# Nanobody substitutions at a helix and loop of a CRISPR-associated RAMP protein

This site on a CRISPR-associated RAMP protein from metagenomes places hydrophobic side chains beside helical glutamates and a glutamine-bearing loop. A binder must cover the nonpolar surface while accommodating polar groups that are costly to remove from water. All structures and binding effects described here come from computation, not measurement.

Target sequence: MPGDKSEETANKGMWVRYDVELRMTDRFAASLPKTKEEIAAMLQHRMPATPPEDYTPVENLAEEAATKVGAGEAEGEEEEVKFGWATFARNDDGLYYEGRCIRGHLKDCATQVKDLLQPPVKALKAKVANKVYVTTDVIPLGVKEVAGTETRYVQVMTRLGPRSTIKYVDYVEKPTLRFELKVLNDGVITLAILEAIFEYGTIHGLGQERSQGWGRYEFTITEK

Starting nanobody: QVQLQESGGGLVQPGGSLRLSCAASGSLSSFFVLGWYRQAPGKQRELVAAIIGSRVINYADSVKGRFTISRDNAKNTVYLQMNSLKPEDTAVYYCTAIPRSTLEKYWGQGTQVTVSS

Backbone model:
Amino acid sequence: MPGDKSEETANKGMWVRYDVELRMTDRFAASLPKTKEEIAAMLQHRMPATPPEDYTPVENLAEEAATKVGAGEAEGEEEEVKFGWATFARNDDGLYYEGRCIRGHLKDCATQVKDLLQPPVKALKAKVANKVYVTTDVIPLGVKEVAGTETRYVQVMTRLGPRSTIKYVDYVEKPTLRFELKVLNDGVITLAILEAIFEYGTIHGLGQERSQGWGRYEFTITEK
Amino acid sequence: QVQLQESGGGLVQPGGSLRLSCAASGSLSSFFVLGWYRQAPGKQRELVAAIIGSRVINYADSVKGRFTISRDNAKNTVYLQMNSLKPEDTAVYYCTAIPRSTLEKYWGQGTQVTVSS
Repeated sequence: MPGDKSEETANKGMWVRYDVELRMTDRFAASLPKTKEEIAAMLQHRMPATPPEDYTPVENLAEEAATKVGAGEAEGEEEEVKFGWATFARNDDGLYYEGRCIRGHLKDCATQVKDLLQPPVKALKAKVANKVYVTTDVIPLGVKEVAGTETRYVQVMTRLGPRSTIKYVDYVEKPTLRFELKVLNDGVITLAILEAIFEYGTIHGLGQERSQGWGRYEFTITEK
Repeated sequence: QVQLQESGGGLVQPGGSLRLSCAASGSLSSFFVLGWYRQAPGKQRELVAAIIGSRVINYADSVKGRFTISRDNAKNTVYLQMNSLKPEDTAVYYCTAIPRSTLEKYWGQGTQVTVSS
């Protein structure tokens, strides 16, 4: 009863691993909304070192800024920040993209490509969700600072009718994203299927502002 | 809009070879899918081979190792090299394409392949 099944599984390599490189061909837009706390911190940083006598507490500035800028995100496919400020994640090494967003991108592409595969692959999104994992949680963008911030005047529908507001979108220029996938080694998600998903991704794009042509890429995928 | 013209069909003995061609009316890079289907009498149309994007190649199990799909971008032509042909490969072979712009599937008129001794 002991042992042999677990050793066989380990010896057969349960996972196939791939190195992936996405080379953006234009701007790559940020996709994380700023939180009220993040907006407050940025506005506090811009305040003078010795503020006026009637200095407003940080909490009030954060609440005021969040009211003016706003931010949103919905379930499912990675949704565009509709207003407010879209930003990149950051650590001590610089700006990065989160690996979970890659998995979301693959699922979105799988939804669109499943009937274009030959033969079609039923439930491809679910198969990707259950069998494909991005092992790289932090994908460096190769820069410490954004290349710029685009402003957009957008209109949102409120209870008081349509309202114009400003959307801010941070971007970097032509970054290369490098990450690893691991894929269950059961013959269901093959290299060919992954390549088809990424081929659609070159049309669909990654990140925000895809309607502007941002986030389009060329790719390389190599089995390890 | 998209025009696909097949050629190269004919009669061939079992074990023989045949090469089908499909001339497309535009640049092959403008297509997301380029491929071949076949339909034998009394059967449903079935996939033979497809190129998805620039590099993904997918074959029906029944033809793997015997058939090869390829393309010549300079000639805007897709090929199907068919080796070790069997009587069960007898069918009308259709070129198909899906443009990147519309994702609508287009078909050629078909070319007859008959494998008979």

Numbering is sequential along each chain and follows no antibody scheme. Initially, nanobody Phe32 in CDR1 lies against target Val113, Leu116, Glu199, Tyr200 and Ile203. CDR2 reaches from target Glu199 to Gln118, while CDR3 borders the hydrophobic patch. Each design is compared with the working design, the best so far.

## R55F + L103Y

Predicted affinity falls sharply with R55F + L103Y. Nanobody Arg55 starts with a salt bridge to target Glu199 and a hydrogen bond to the Phe219 backbone, and phenylalanine can supply neither. Tyrosine also adds bulk where nanobody Leu103 meets target Leu116 and Tyr200. No reliable pose emerges, so these explanations are inferences.

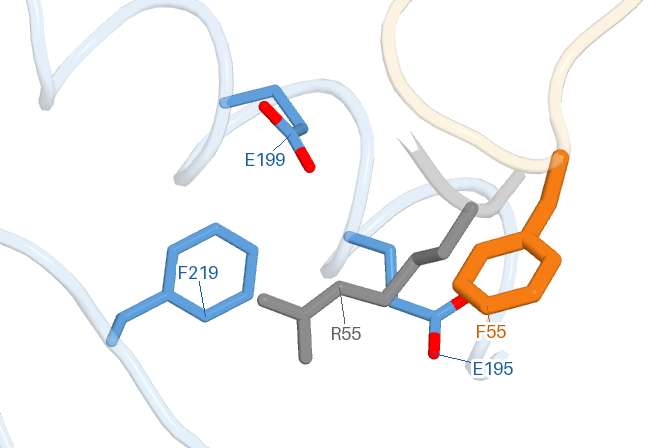
R55F beside target Glu195, Glu199 and Phe219, with the old side chain gray, the new one orange and target residues blue. Each close-up shows one of several predicted models, with close polar atoms joined by dashes; the text goes by what most predictions agree on, which may be fewer bonds.

## R55E + N58D

With R55E + N58D, the modelled interaction gets much weaker. Glutamate may be repelled by target Glu199, while aspartate lacks the amide that nanobody Asn58 probably uses to hydrogen-bond to the target's Gln118 backbone. The new contacts are uncertain.

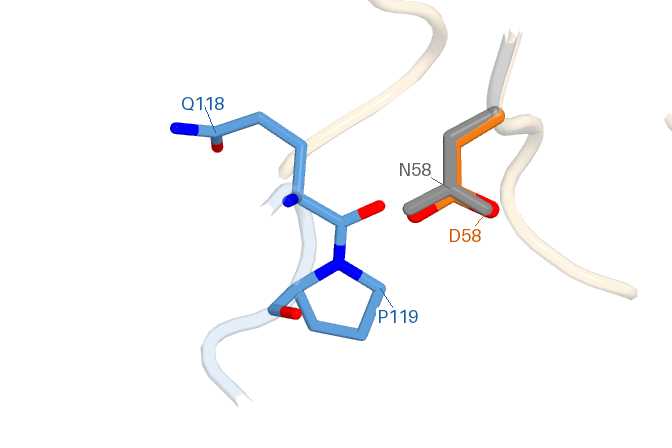
N58D, overlaid on the earlier pose, near target Gln118 and Pro119.

## N58Y + K105R

N58Y + K105R makes the nanobody far less likely to bind, by the model. Nanobody Lys105 only grazes target Gln118, so the likelier cause is a bulky ring replacing Asn58's hydrogen-bonding amide, although no dependable structure confirms this.

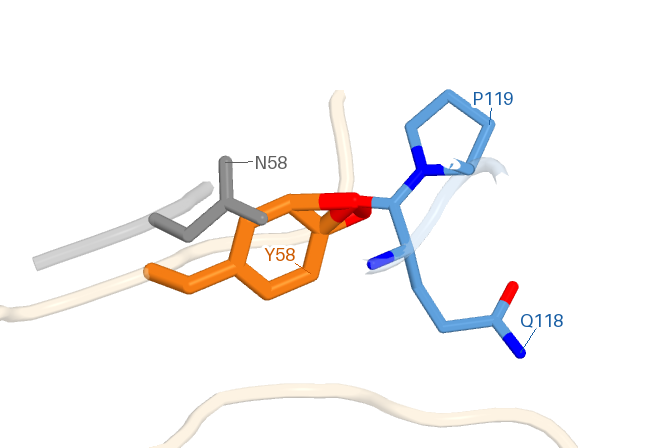
N58Y near target Gln118 and Pro119.

## A50L + G53V + S54F + R55V

Computed binding goes down steeply with A50L + G53V + S54F + R55V. Nanobody Ser54 and Arg55 lose the polar groups that engage target Glu199, plausibly leaving its charge unpaired among hydrophobic side chains. Leucine may also crowd target Gln118, but the pose is unresolved.

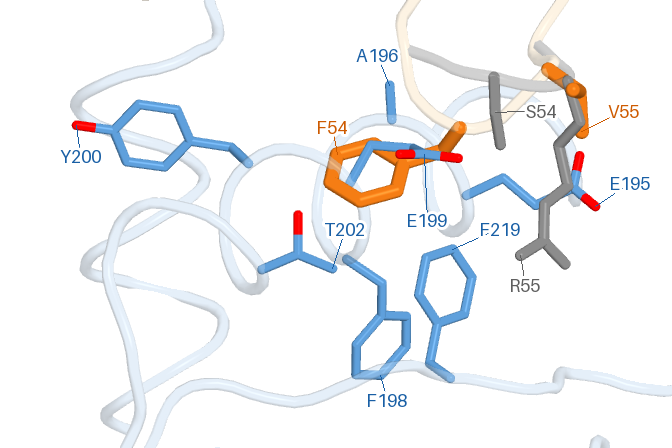
S54F + R55V, overlaid on the earlier pose, near target Glu195, Glu199 and Phe219.

## S54A + R55L

Predicted affinity decreases greatly with S54A + R55L. The same hydroxyl and positive charge disappear, this time without added bulk. Although the nanobody cannot be placed reliably, this suggests that target Glu199 needs a polar partner.

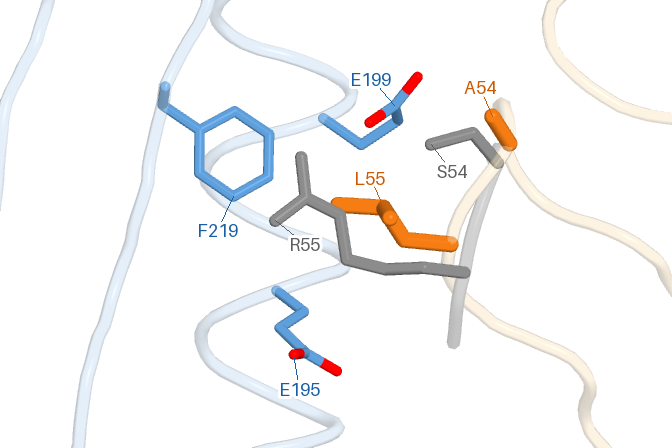
S54A + R55L beside target Glu195, Glu199 and Phe219.

## V33W + N58T

Predicted affinity rises with V33W + N58T, which becomes the working design. Where nanobody Val33 scarcely reaches the target loop, tryptophan rests against Leu116 and hydrogen-bonds to its backbone. Nanobody Thr58 preserves the hydrogen bond to the target's Gln118 backbone.

Nanobody Leu47 and Ala60 gain interactions with target Gln118, while Tyr37 loses its hydrogen bond and Ala50 its packing there. Nanobody Phe32 also loses contact with target Val113. The indole's combination of broad surface and hydrogen-bond donor may explain the gain, but neither substitution is tested alone.

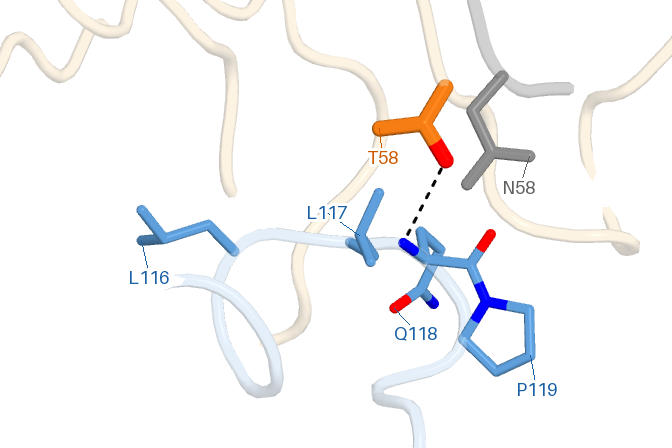
N58T beside target Leu116, Leu117, Gln118 and Pro119.

## F32V + I52V + G53S + Y59F

The modelled interaction gets far weaker with F32V + I52V + G53S + Y59F. Nanobody Phe32 spans the hydrophobic patch, and Ile52 touches target Leu117 and Ala196. The smaller valines probably leave gaps, though their placement is uncertain.

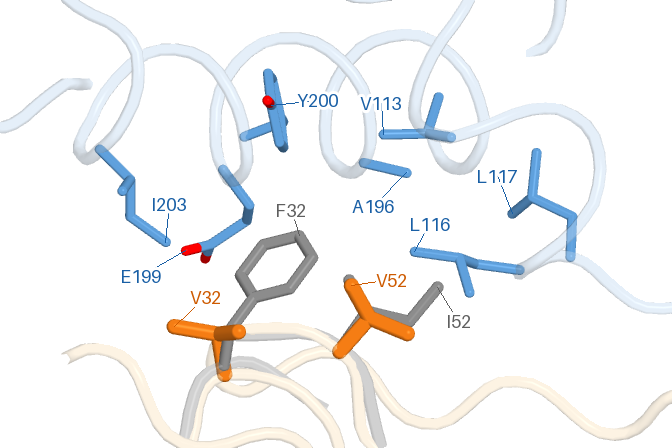
F32V + I52V, overlaid on the earlier pose, near target Leu116, Leu117, Ala196 and Tyr200.

## I52L + R55S + T58R + I98V

With I52L + R55S + T58R + I98V, computed binding goes down markedly. These substitutions reshape side chains lying against target Leu116, Leu117 and Ala196, remove the arginine contacting Phe219, and put a long cation beside Gln118. Without a trustworthy pose, any of them could be responsible.

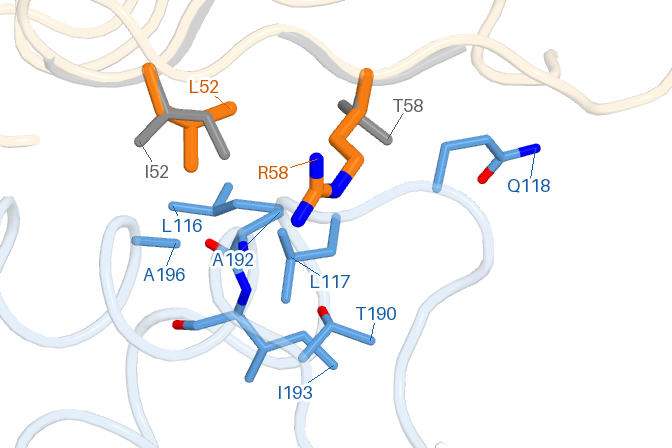
I52L + T58R, overlaid on the earlier pose, near target Leu117, Gln118 and Ala196.

## R55S + L103R

Predicted affinity decreases with R55S + L103R. Nanobody Ser55 loses arginine's contacts with target Phe219 and only brushes Glu199. Nanobody Arg103 trades leucine's packing against target Tyr200 for hydrogen bonds to Tyr200 and the Ile203 backbone, plus packing against Ile203. However, it approaches target Arg216, and charge repulsion together with the lost contacts may outweigh these additions.

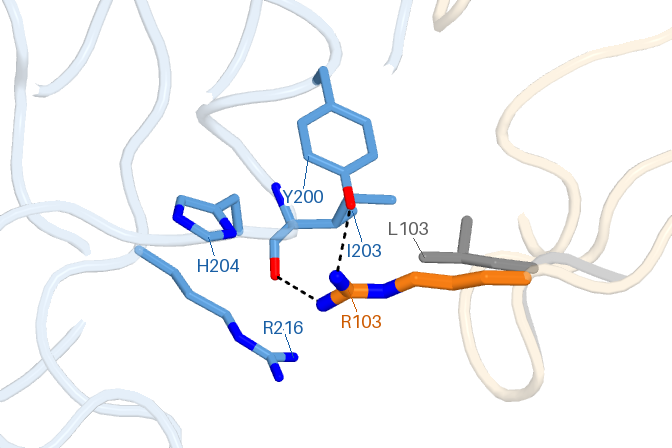
L103R among target Tyr200, Ile203, His204 and Arg216.

## F32H + V56R

By the model, F32H + V56R is much less likely to bind. Histidine offers the hydrophobic patch a smaller, more polar ring, which may fit it poorly. Arginine could in principle pair with target Glu195, which nanobody Val56 touches, but no credible pose supports this.

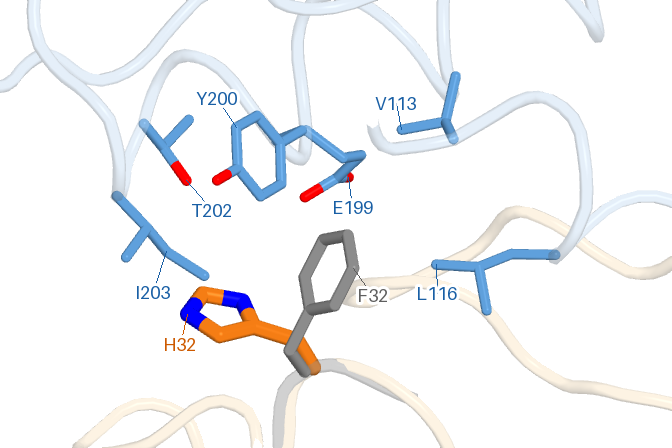
F32H, overlaid on the earlier pose, near target Val113, Leu116, Tyr200 and Ile203.

## I52H + R100G

I52H + R100G brings a large fall in predicted affinity. Histidine introduces polarity where nanobody Ile52 meets target Leu117 and Ala196, and glycine removes the side chain resting on target Ile203. Lost nonpolar packing is a plausible cause, though the new arrangement is unclear.

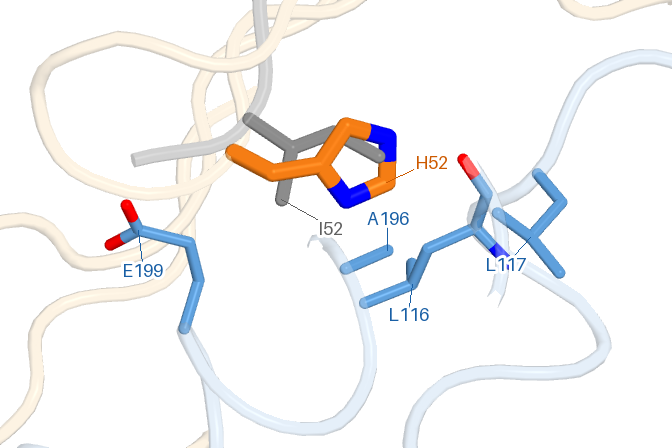
I52H near target Leu116, Leu117, Ala196 and Glu199.

## G53N + R55N

Computed binding goes far down with G53N + R55N. Asparagine is probably too short to reproduce nanobody Arg55's contacts with target Phe219. Nanobody Gly53 hardly touches target Glu199, and with no settled pose its replacement's effect is unknown.

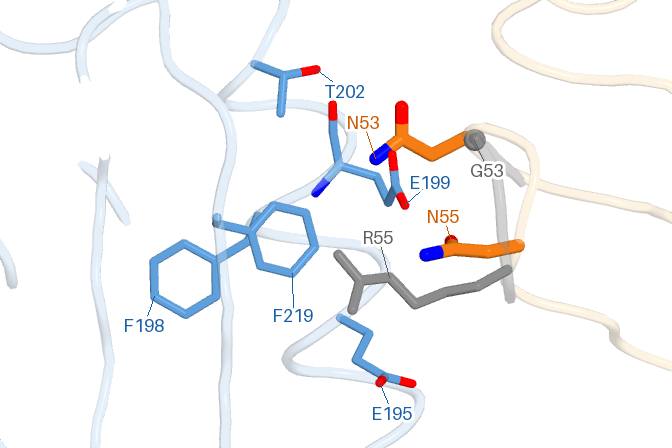
G53N + R55N, overlaid on the earlier pose, near target Glu195, Glu199 and Phe219.

## G53K + S54D + R100Q + L103M

With G53K + S54D + R100Q + L103M, the modelled interaction gets stronger, and all four substitutions join the working design. Nanobody Lys53 now lies against target Glu199, whereas Asp54 gives up serine's hydrogen bonds to it and makes no persistent contact. Nanobody Ile52 gains packing against target Glu199, and Arg55, salt-bridged to that residue, gains packing against both it and Glu195.

Nanobody Gln100 and Met103 retain their predecessors' contacts with target Ile203 and Tyr200, respectively. Closer enclosure of Glu199 may account for the gain, but individual contributions cannot be separated.

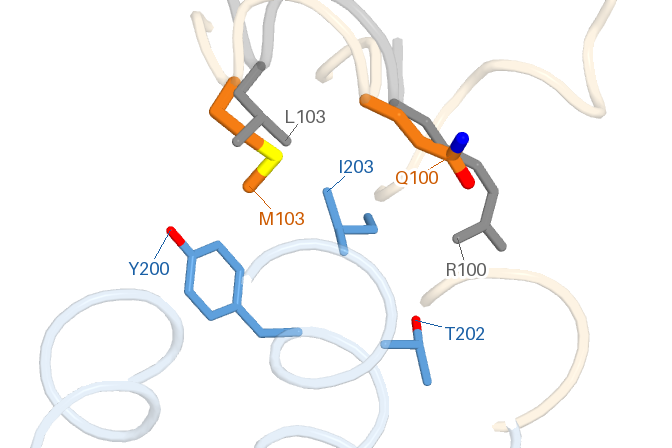
R100Q + L103M beside target Tyr200, Thr202 and Ile203.

## W33T + R55N

Predicted affinity falls steeply with W33T + R55N. Threonine probably cannot match tryptophan's reach to target Leu116, and neutral asparagine cannot form the salt bridge to Glu199. The model finds no convincing pose.

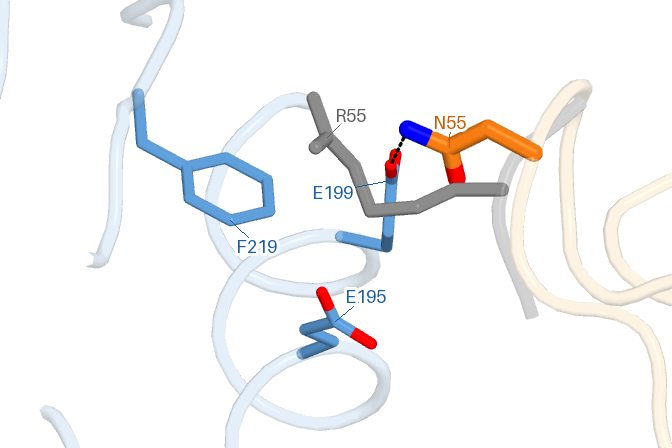
R55N near target Glu195, Glu199 and Phe219.

## F32L + R55H + Q100N + M103L

F32L + R55H + Q100N + M103L makes the modelled interaction much weaker. Nanobody Leu103 is tolerated in earlier working designs, so suspicion falls on losing the aromatic ring over the hydrophobic patch, the salt bridge to target Glu199, or the reach to Ile203. The new contacts remain undetermined.

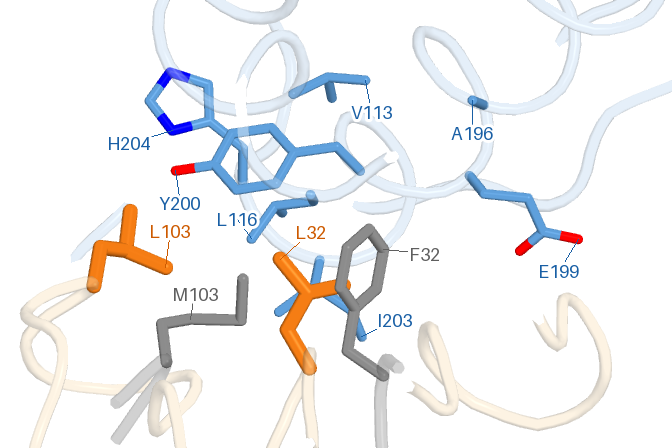
F32L + M103L near target Val113, Leu116, Tyr200 and Ile203.

## V33W + G53K + S54D + N58T + R100Q + L103M

The best design overall carries these six substitutions. Its predicted affinity is far higher than the starting nanobody's, and its interface is modelled with moderate confidence.

Final nanobody: QVQLQESGGGLVQPGGSLRLSCAASGSLSSFFWLGWYRQAPGKQRELVAAIIKDRVITYADSVKGRFTISRDNAKNTVYLQMNSLKPEDTAVYYCTAIPQSTMEKYWGQGTQVTVSS

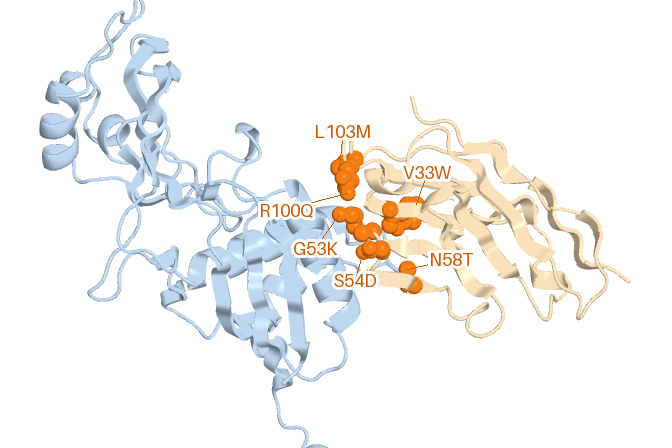
The final complex, with the target pale blue, the nanobody pale orange and side chains that differ from the start as orange spheres.

## What the predictions favor

Over the target's hydrophobic surface, the predictions favor aromatic Phe32 and aliphatic Ile52 on the nanobody, with uncharged, nonpolar packing from position 103. At the target's Leu116–Gln118 loop, they favor side chains that both pack and hydrogen-bond to backbone: a large tryptophan at nanobody position 33 and a compact threonine or asparagine at 58. Around target Glu199, they favor long, positive side chains, as in nanobody Arg55 and Lys53, while Ser54's hydrogen bonds are dispensable in that setting.

Every design that replaces nanobody Phe32, Ile52 or Arg55 has lower predicted affinity. The predictions also discourage bulk or charge at nanobody position 58 and a cation near target Arg216. Because substitutions always come in combination, these preferences remain inferences.